A nanobody against PTS galactitol transporter subunit IIB

Small side chains and exposed backbone give a binder little to hold, and this site on PTS galactitol transporter subunit IIB, from the Terrabacteria group, has plenty of both. A helix rich in alanine, valine and threonine lies beside a patch of methionine and isoleucine, with a polar, lysine-bearing loop at the edge. A nanobody has to cover the nonpolar surface while accommodating the polar groups around it. All structures and binding effects described here are computed, and none has been measured.

The target sequence is: MKKKVIVACGGAVATSTVAANAVVDLAKENGIDIEIAQVRISEIGSNLPADLIVTTSKVKRDYGVPLITGMPFISGIGVEKTKAKILDVLKK

The starting nanobody is: AVQLQASGGGFVQPGGSLRLSCAASGFTSPILLRGWFRQAPGKEREFVSAIRSGNGRRYYADSVKGRFTISRDNSKNTVYLQMNSLRAEDTATYYCAAVTLDEEIDIFVMYWGQGTQVTVSS

Predicted structure:
């Protein structure tokens, strides 16, 4: 069954693009079929339901969906731990 | 003053090559990502390529994979876009961009250069 991942940024669109590419690559490497909705933070609600939200800006709101920071994909720090968290969600 | 100075655009025939350069100056926060976007007349600005400053990981739009290569020279604070096998569809204004982190409010900030024109035509 195809999983849906929302990838959202605050205003720096390059960050959500990089994060989306990283999630797509991770899913392909693990044989997981996903679809991406790349949006602004303000558009997360209108793109639900989803299996996972990955953000490159701080989000305080609870959407009832697992939310993982994608900031490590931008900084390069903690990338492997972030990948493991994402896989734990996508393999359920 | 923060500046991103893009250069290297020009007129080229299909199948040809160009190398774009983007020199950064005046940044007081570390640049985390550097890259290129492009905009053709009547279209929205689209992502082309990016390189992460920390580990040099490179990212490409599907439309340019295998034809474009992003690289960097840290001693000159400059990134490059080598564009090979150019097509008419690559005609656009190419903008270099940089991403920093504003540590006071913990937000990524995106900066743009002026752009350089690339025209691919017979």
């Amino acid at each position: 069954m195809k999983k849906k991942v929302i990838v959202a940024c605050g205003g720096a669109v390059a960050t959500s693009t990089v994060a989306a590419n990283a999630v797509v690559d991770l899913a392909k490497e693990n044989g997981i079929d996903i679809e991406i909705a790349q949006v602004r933070i303000s558009e997360i609600g209108s793109n639900l339901p989803a299996d996972l939200i990955v953000t490159t800006s701080k989000v305080k709101r609870d959407y009832g969906v697992p939310l993982i920071t994608g900031m490590p994909f931008i900084s390069g720090i903690g990338v492997e731990k972030t990948k493991a968290k994402i896989l734990d969600v996508l393999k359920k | 003053a923060v500046q991103l100075q893009a250069s290297g655009g020009g007129f080229v025939q299909p199948g040809g090559s160009l190398r774009l350069s983007c020199a950064a100056s005046g940044f007081t926060s570390p640049i985390l990502l550097r890259g290129w976007f492009r905009q053709a007349p009547g279209k929205e600005r689209e992502f082309v390529s990016a390189i992460r400053s920390g580990n040099g990981r490179r990212y490409y739009a599907d439309s340019v994979k295998g034809r474009f290569t992003i690289s960097r020279d840290n001693s000159k604070n400059t990134v490059y876009l080598q564009m090979n096998s150019l097509r008419a569809e690559d005609t656009a204004t190419y903008y270099c961009a940089a991403v920093t982190l504003d540590e006071e409010i913990d937000i990524f900030v995106m900066y743009w250069g002026q752009g350089t024109q690339v025209t691919v035509s017979s």

Numbering runs sequentially along each chain, without an antibody scheme. At the start, the nanobody's CDR3 spans target residues A12 to T15, T56, K58, M71 and I74. CDR1 and CDR2 both reach V18 and I74, while framework residues F37 and F47 cover target V13, A14 and T17. Each trial makes a substitution in the parent, meaning the best design so far.

Trial 1 is V99I in CDR3, where the valine rests against target T15. Predicted binding is far weaker, and the parent stays. The variant cannot be placed on the target with confidence, so there are no new contacts to interpret. Possibly the position has no room for an extra carbon.

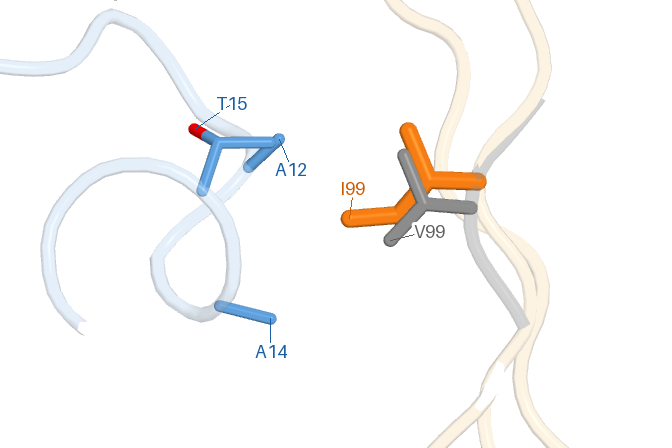
V99I is shown near target A12, A14 and T15, with the old side chain gray, the new one orange and target residues blue. These views use one predicted model apiece and draw its polar contacts as dashes; the text counts only contacts that most of the models share.

Trial 2 is R52T in CDR2. The arginine hydrogen-bonds to the backbone of target F73 and lies against I74 and G76. The substitution is predicted to strengthen binding and is carried forward. Threonine only grazes F73 and I74, but binder L33 now reaches target A14, and binder Y59 reaches target A22. Holding a long, charged side chain against this surface may cost more than its hydrogen bond returns.

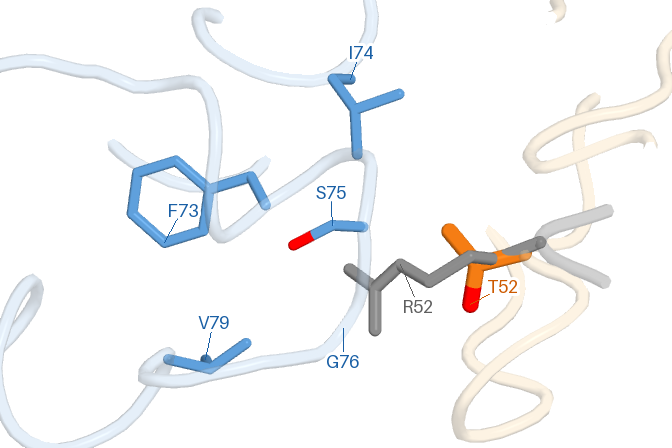
R52T is shown with target F73 to G76 and V79.

Trial 3 is I107E, at a CDR3 position with no consistent target contact. The modelled interaction gets stronger, and this variant becomes the parent. Glutamate lies against target S57 and hydrogen-bonds both to it and to the backbone of K58, probably supplying acceptors that this polar loop can use. Binder K65 also ceases to sit near the like charge of target K28.

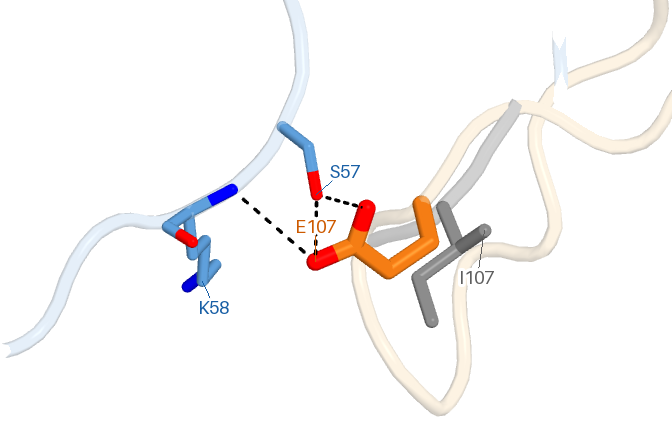
I107E is shown with target S57 and K58.

Trial 4 is G54Y in CDR2, where glycine just brushes target S75. Predicted binding is stronger, so Y54 joins T52 and E107 in the parent. The tyrosine covers target I74, S75, G76 and V79, and the gain plausibly comes from burying surface that glycine leaves open. Meanwhile binder L33 loses touch with target I74, and binder R57 is no longer close to the positive charge of target K83.

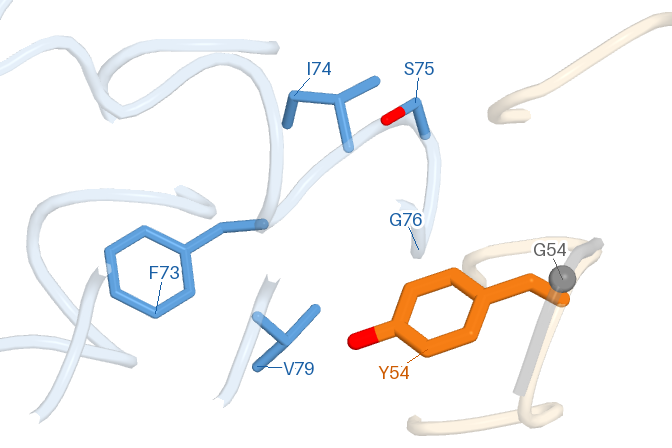
G54Y is shown with target F73 to G76 and V79.

Trial 5, L32Y, replaces a CDR1 leucine that touches target I74. Predicted binding is about the same, and the parent is kept. The new ring meets target S75 instead, while binder Y54 loses target V79, so the contacts seem to be rearranged without net benefit.

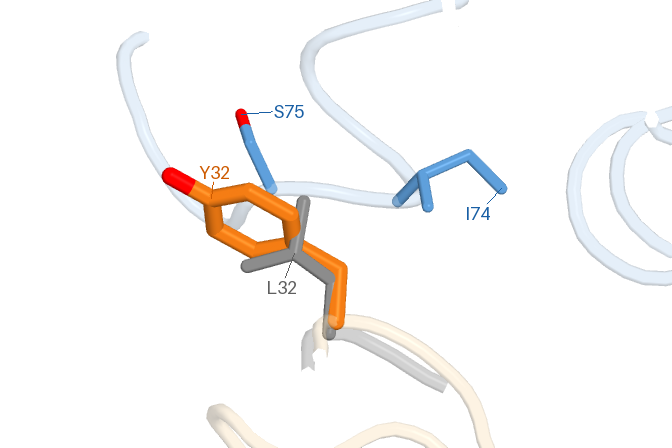
L32Y is shown with target I74 and S75.

Trial 6 is L33Y, at the neighboring leucine, which sits against target A14 and V18. This is expected to hurt binding, and leucine stays. Tyrosine touches the same residues, and some contacts appear elsewhere, including binder F47 with target A14, but binder M110 loses A14. The larger ring may disturb the fit along the helix.

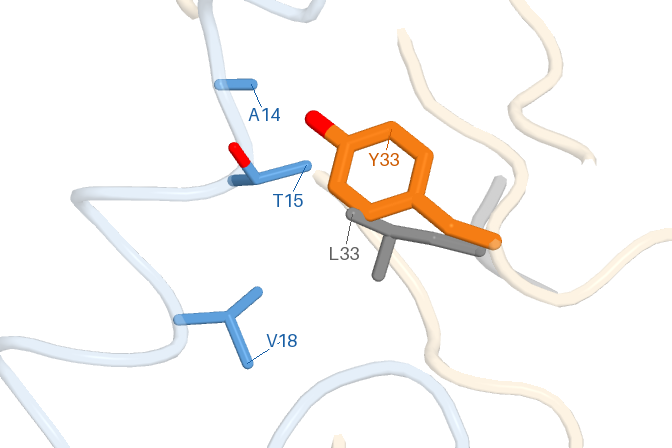
L33Y is shown with target A14, T15 and V18.

Trial 7 is F108W in CDR3. The phenylalanine is nestled among target T15, T56, M71 and I74. The modelled interaction gets much weaker, and the variant is dropped. Tryptophan keeps T15, M71 and I74, reaches A12 and hydrogen-bonds to the T56 backbone. However, binder V99 loses target T15, which binder L33 now touches, and binder M110 loses target V13 and A14. The indole appears to fit only at its neighbors' expense.

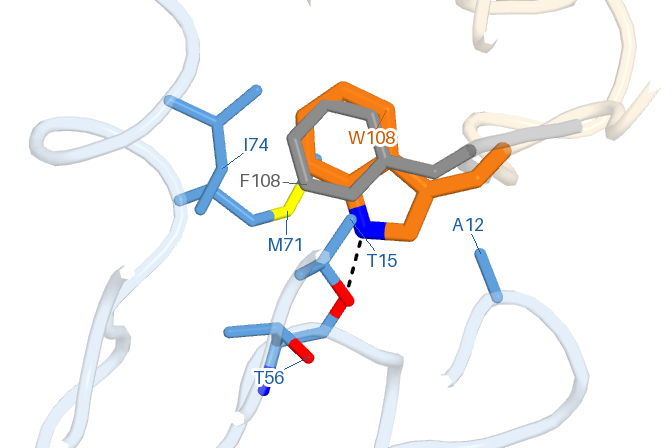
F108W is shown with target A12, T15, T56, M71 and I74.

Trial 8 is D106W, at a CDR3 aspartate that lies against target K58 and forms a salt bridge with it. The change is predicted to be harmless but no improvement, so the parent stands. Tryptophan gives up K58 and contacts target M71. Either the new contact compensates, or the salt bridge contributes little.

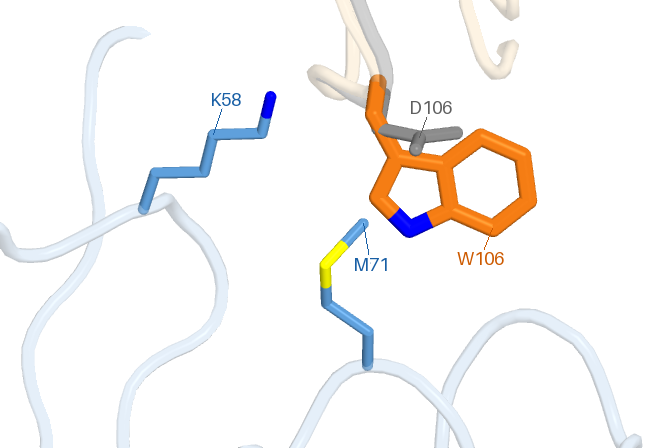
D106W is shown with target K58 and M71.

Trial 9, F108R, returns to the ring between target T15, T56, M71 and I74. It is predicted to weaken binding greatly and is not kept. Arginine hydrogen-bonds to the T56 backbone and touches M71, but leaves T15 and I74, while binder E107 loses part of its hold on target S57 and K58. A flexible, charged chain is probably a poor filling for this largely nonpolar space.

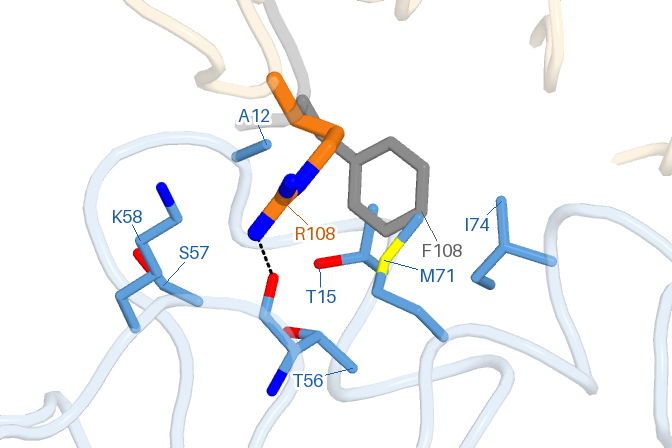
F108R is shown with target T15, T56 to K58, M71 and I74.

Trial 10 is D106G, which removes the side chain paired with target K58. Predicted binding hardly changes, and the parent remains. Glycine makes only glancing contact with K58 and M71. Since nothing substantial replaces the salt bridge, it seems to be worth little, as is common for ion pairs open to water.

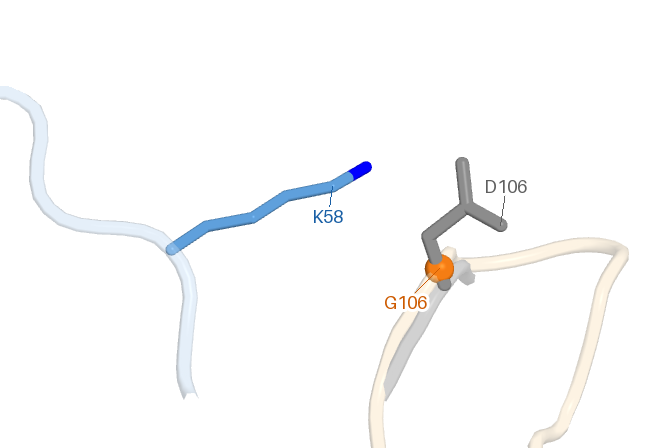
D106G is shown with target K58.

Trial 11 is I105V, at a CDR3 residue whose backbone hydrogen-bonds to target K58. The modelled interaction is essentially unchanged, and isoleucine stays. Valine makes the same bond, as one might expect of a contact that does not involve the side chain.

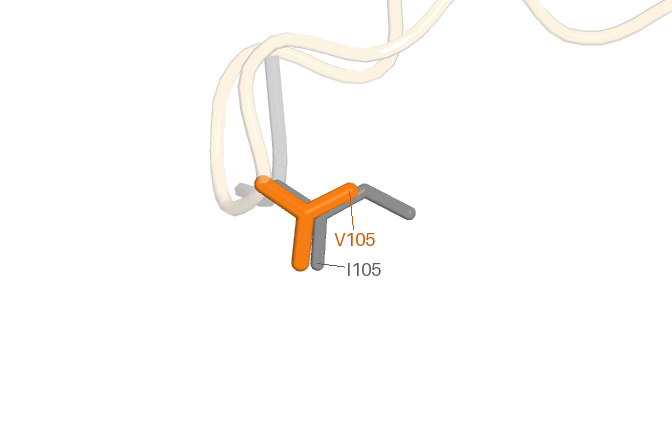
I105V is shown with no target residue near enough to draw.

Trial 12 is L33F, again at the leucine on target A14 and V18. Predicted binding is weaker, so the parent is retained. As with tyrosine, the ring keeps those contacts and binder L32 gains target S75, while binder M110 loses target A14. The shared pattern points to aromatic bulk, more than the tyrosine hydroxyl, as the likely trouble.

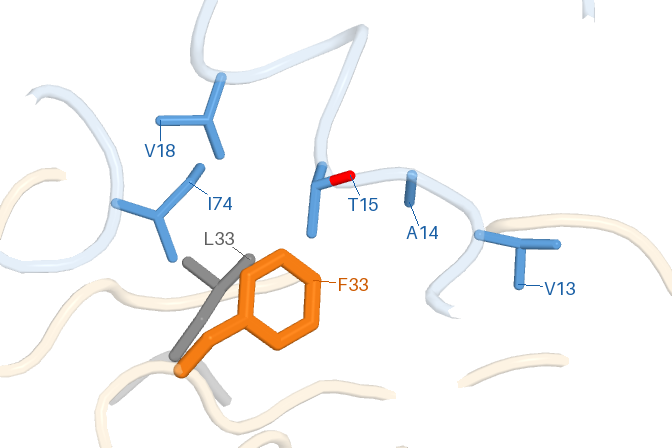
L33F is shown with target V13 to T15, V18 and I74.

Trial 13, E107S, replaces the glutamate that hydrogen-bonds to target S57 and the K58 backbone. It is predicted to be harmful and is set aside. Serine makes no lasting contact with the target, and binder M110 loses target V13. Although polar, serine is probably too short to reach the loop.

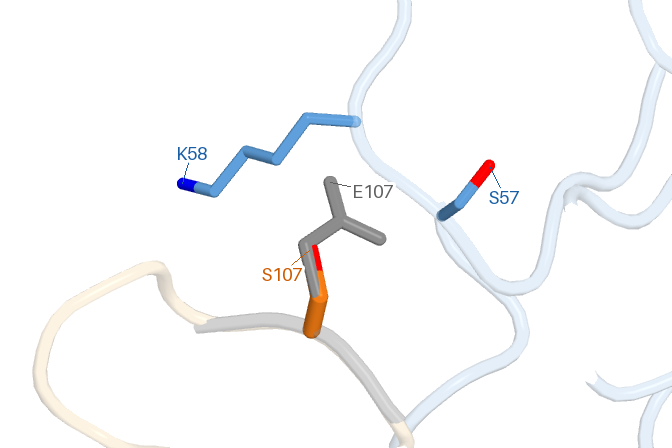
E107S is shown with target S57 and K58.

Trial 14 is Y54R, at the tyrosine covering target I74, S75, G76 and V79. Predicted binding holds level, and the parent keeps tyrosine. Arginine lies along target S75, G76 and I77, while binder L33 and Y59 pick up target I74 and A22, respectively. This position seems to reward a side chain large enough to reach the surface, aromatic or not.

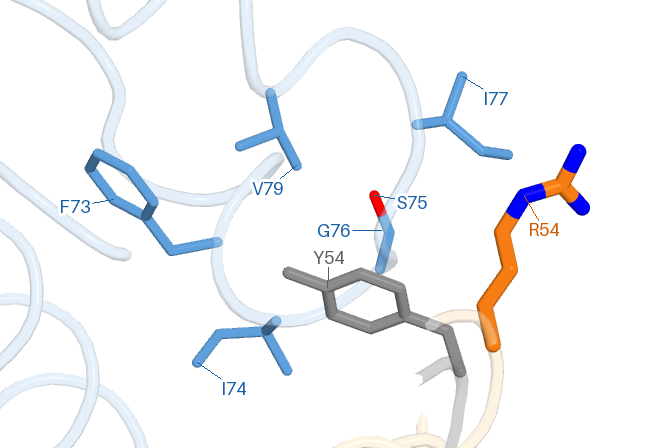
Y54R is shown with target F73 to I77 and V79.

Trial 15 is F108V, another substitution of the ring that contacts target T15, T56, M71 and I74. Predicted binding is much weaker, and phenylalanine stays. Valine retains only M71, and binder Y54 loses target V79. With larger, smaller and charged replacements all faring badly, the space appears closely matched to a phenyl ring.

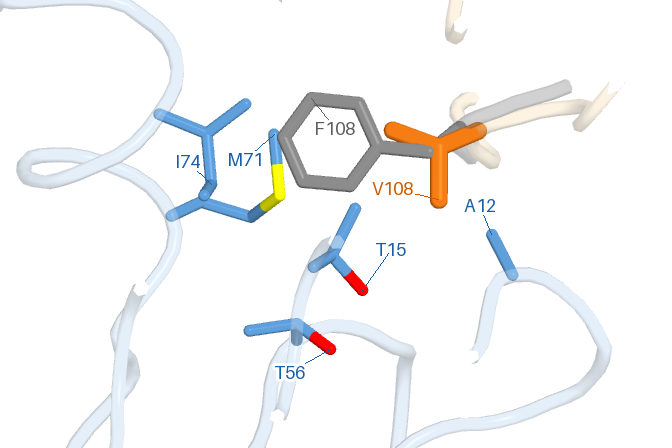
F108V is shown with target A12, T15, T56, M71 and I74.

Trial 16 is E107N, at the glutamate bonded to target S57 and K58. The modelled interaction weakens, so glutamate remains. Asparagine still touches S57 but forms neither hydrogen bond. Taken with isoleucine and serine, this suggests a need for glutamate's reach, its charge or both, which these variants cannot separate.

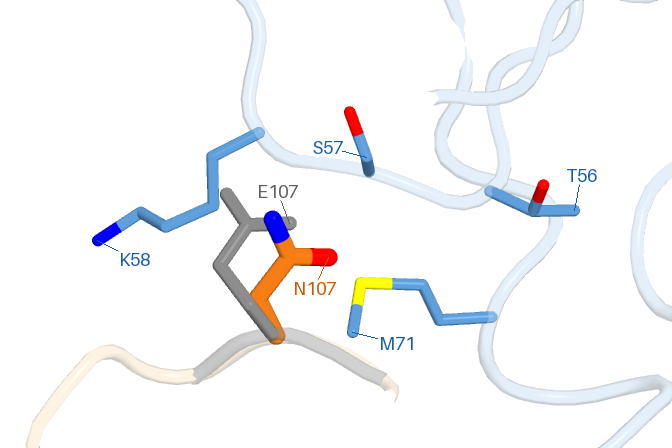
E107N is shown with target T56 to K58 and M71.

Trial 17, D106Y, revisits the aspartate that pairs with target K58. The predicted effect is neutral, and the parent is unchanged. Like tryptophan, tyrosine trades K58 for target M71. Because glycine does about as well, neither contact looks important.

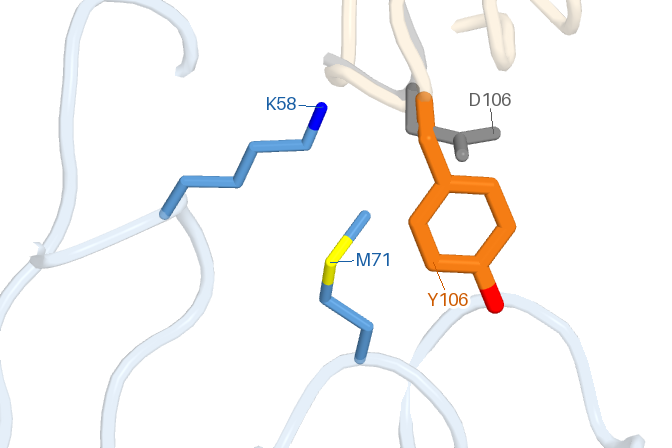
D106Y is shown with target K58 and M71.

Trial 18 is M110Q in CDR3, where methionine lies across target A12, V13 and A14. It is expected neither to help nor to hurt, and methionine stays. Glutamine keeps A12 and hydrogen-bonds to the backbone of V13 and A14, at the start of the helix. Binder L33 gains target T15, and binder W112 gains target V13. These additions may roughly repay the lost methionine packing.

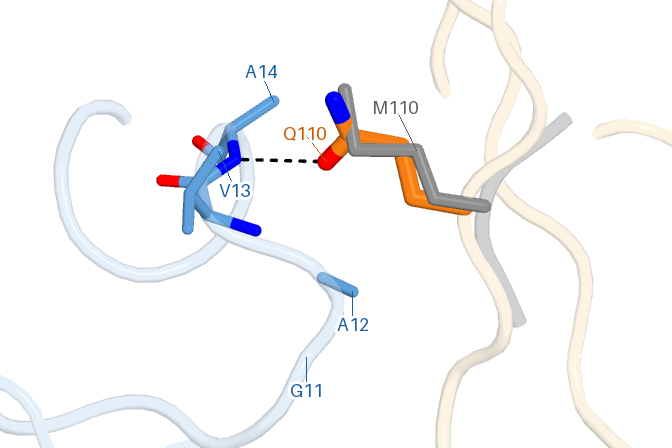
M110Q is shown with target G11 to A14.

Trial 19, M110V, changes the same methionine over target A12 to A14. Predicted binding is comparable to that of the parent, which is kept. Valine touches only A12, while binder L32, L33 and E107 add contacts with target S75, T15 and K58, respectively. This tolerance suggests that lost M110 contacts do not by themselves explain the earlier results at binder positions 33 and 108.

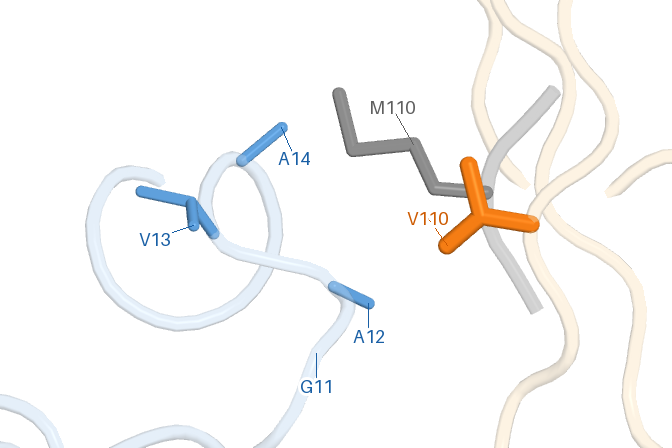
M110V is shown with target G11 to A14.

The best design overall is R52T+I107E+G54Y. Its predicted binding is far stronger than that of the start, and its interface is modelled with confidence.

Its sequence is: AVQLQASGGGFVQPGGSLRLSCAASGFTSPILLRGWFRQAPGKEREFVSAITSYNGRRYYADSVKGRFTISRDNSKNTVYLQMNSLRAEDTATYYCAAVTLDEEIDEFVMYWGQGTQVTVSS

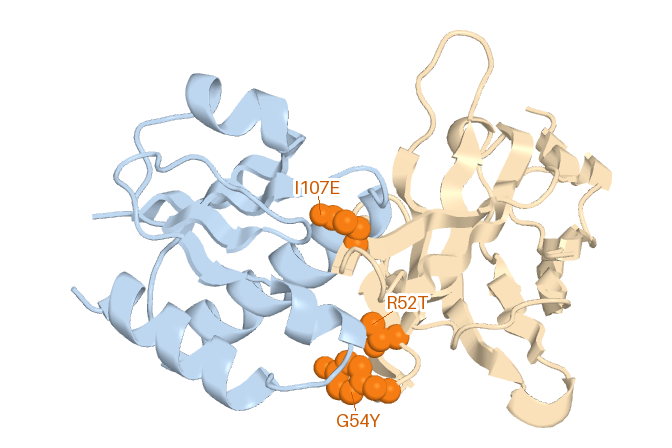
The final complex is shown with the target pale blue, the binder pale orange and the side chains of R52T+I107E+G54Y as orange spheres.

The predictions favor a closely fitted nonpolar center. Binder F108 sits among target T15, T56, M71 and I74, with binder V99 on target T15 and binder L33 on target A14 and V18. Around it, they favor glutamate at binder position 107 to hydrogen-bond with the target's S57 and K58 loop, threonine over arginine at 52, and a large side chain such as tyrosine or arginine at 54 to cover target S75 and G76. Binder F37, F47 and Y59 also line the helix, and binder R57 forms a salt bridge with target D25, but their contributions are untested.

The substitutions tried at binder positions 32, 105, 106 and 110 make little predicted difference, even when a salt bridge is lost. What the predictions argue against is an aromatic ring at 33, even the small step to isoleucine at 99, a shorter neutral residue at 107, and a larger, smaller or charged replacement for F108.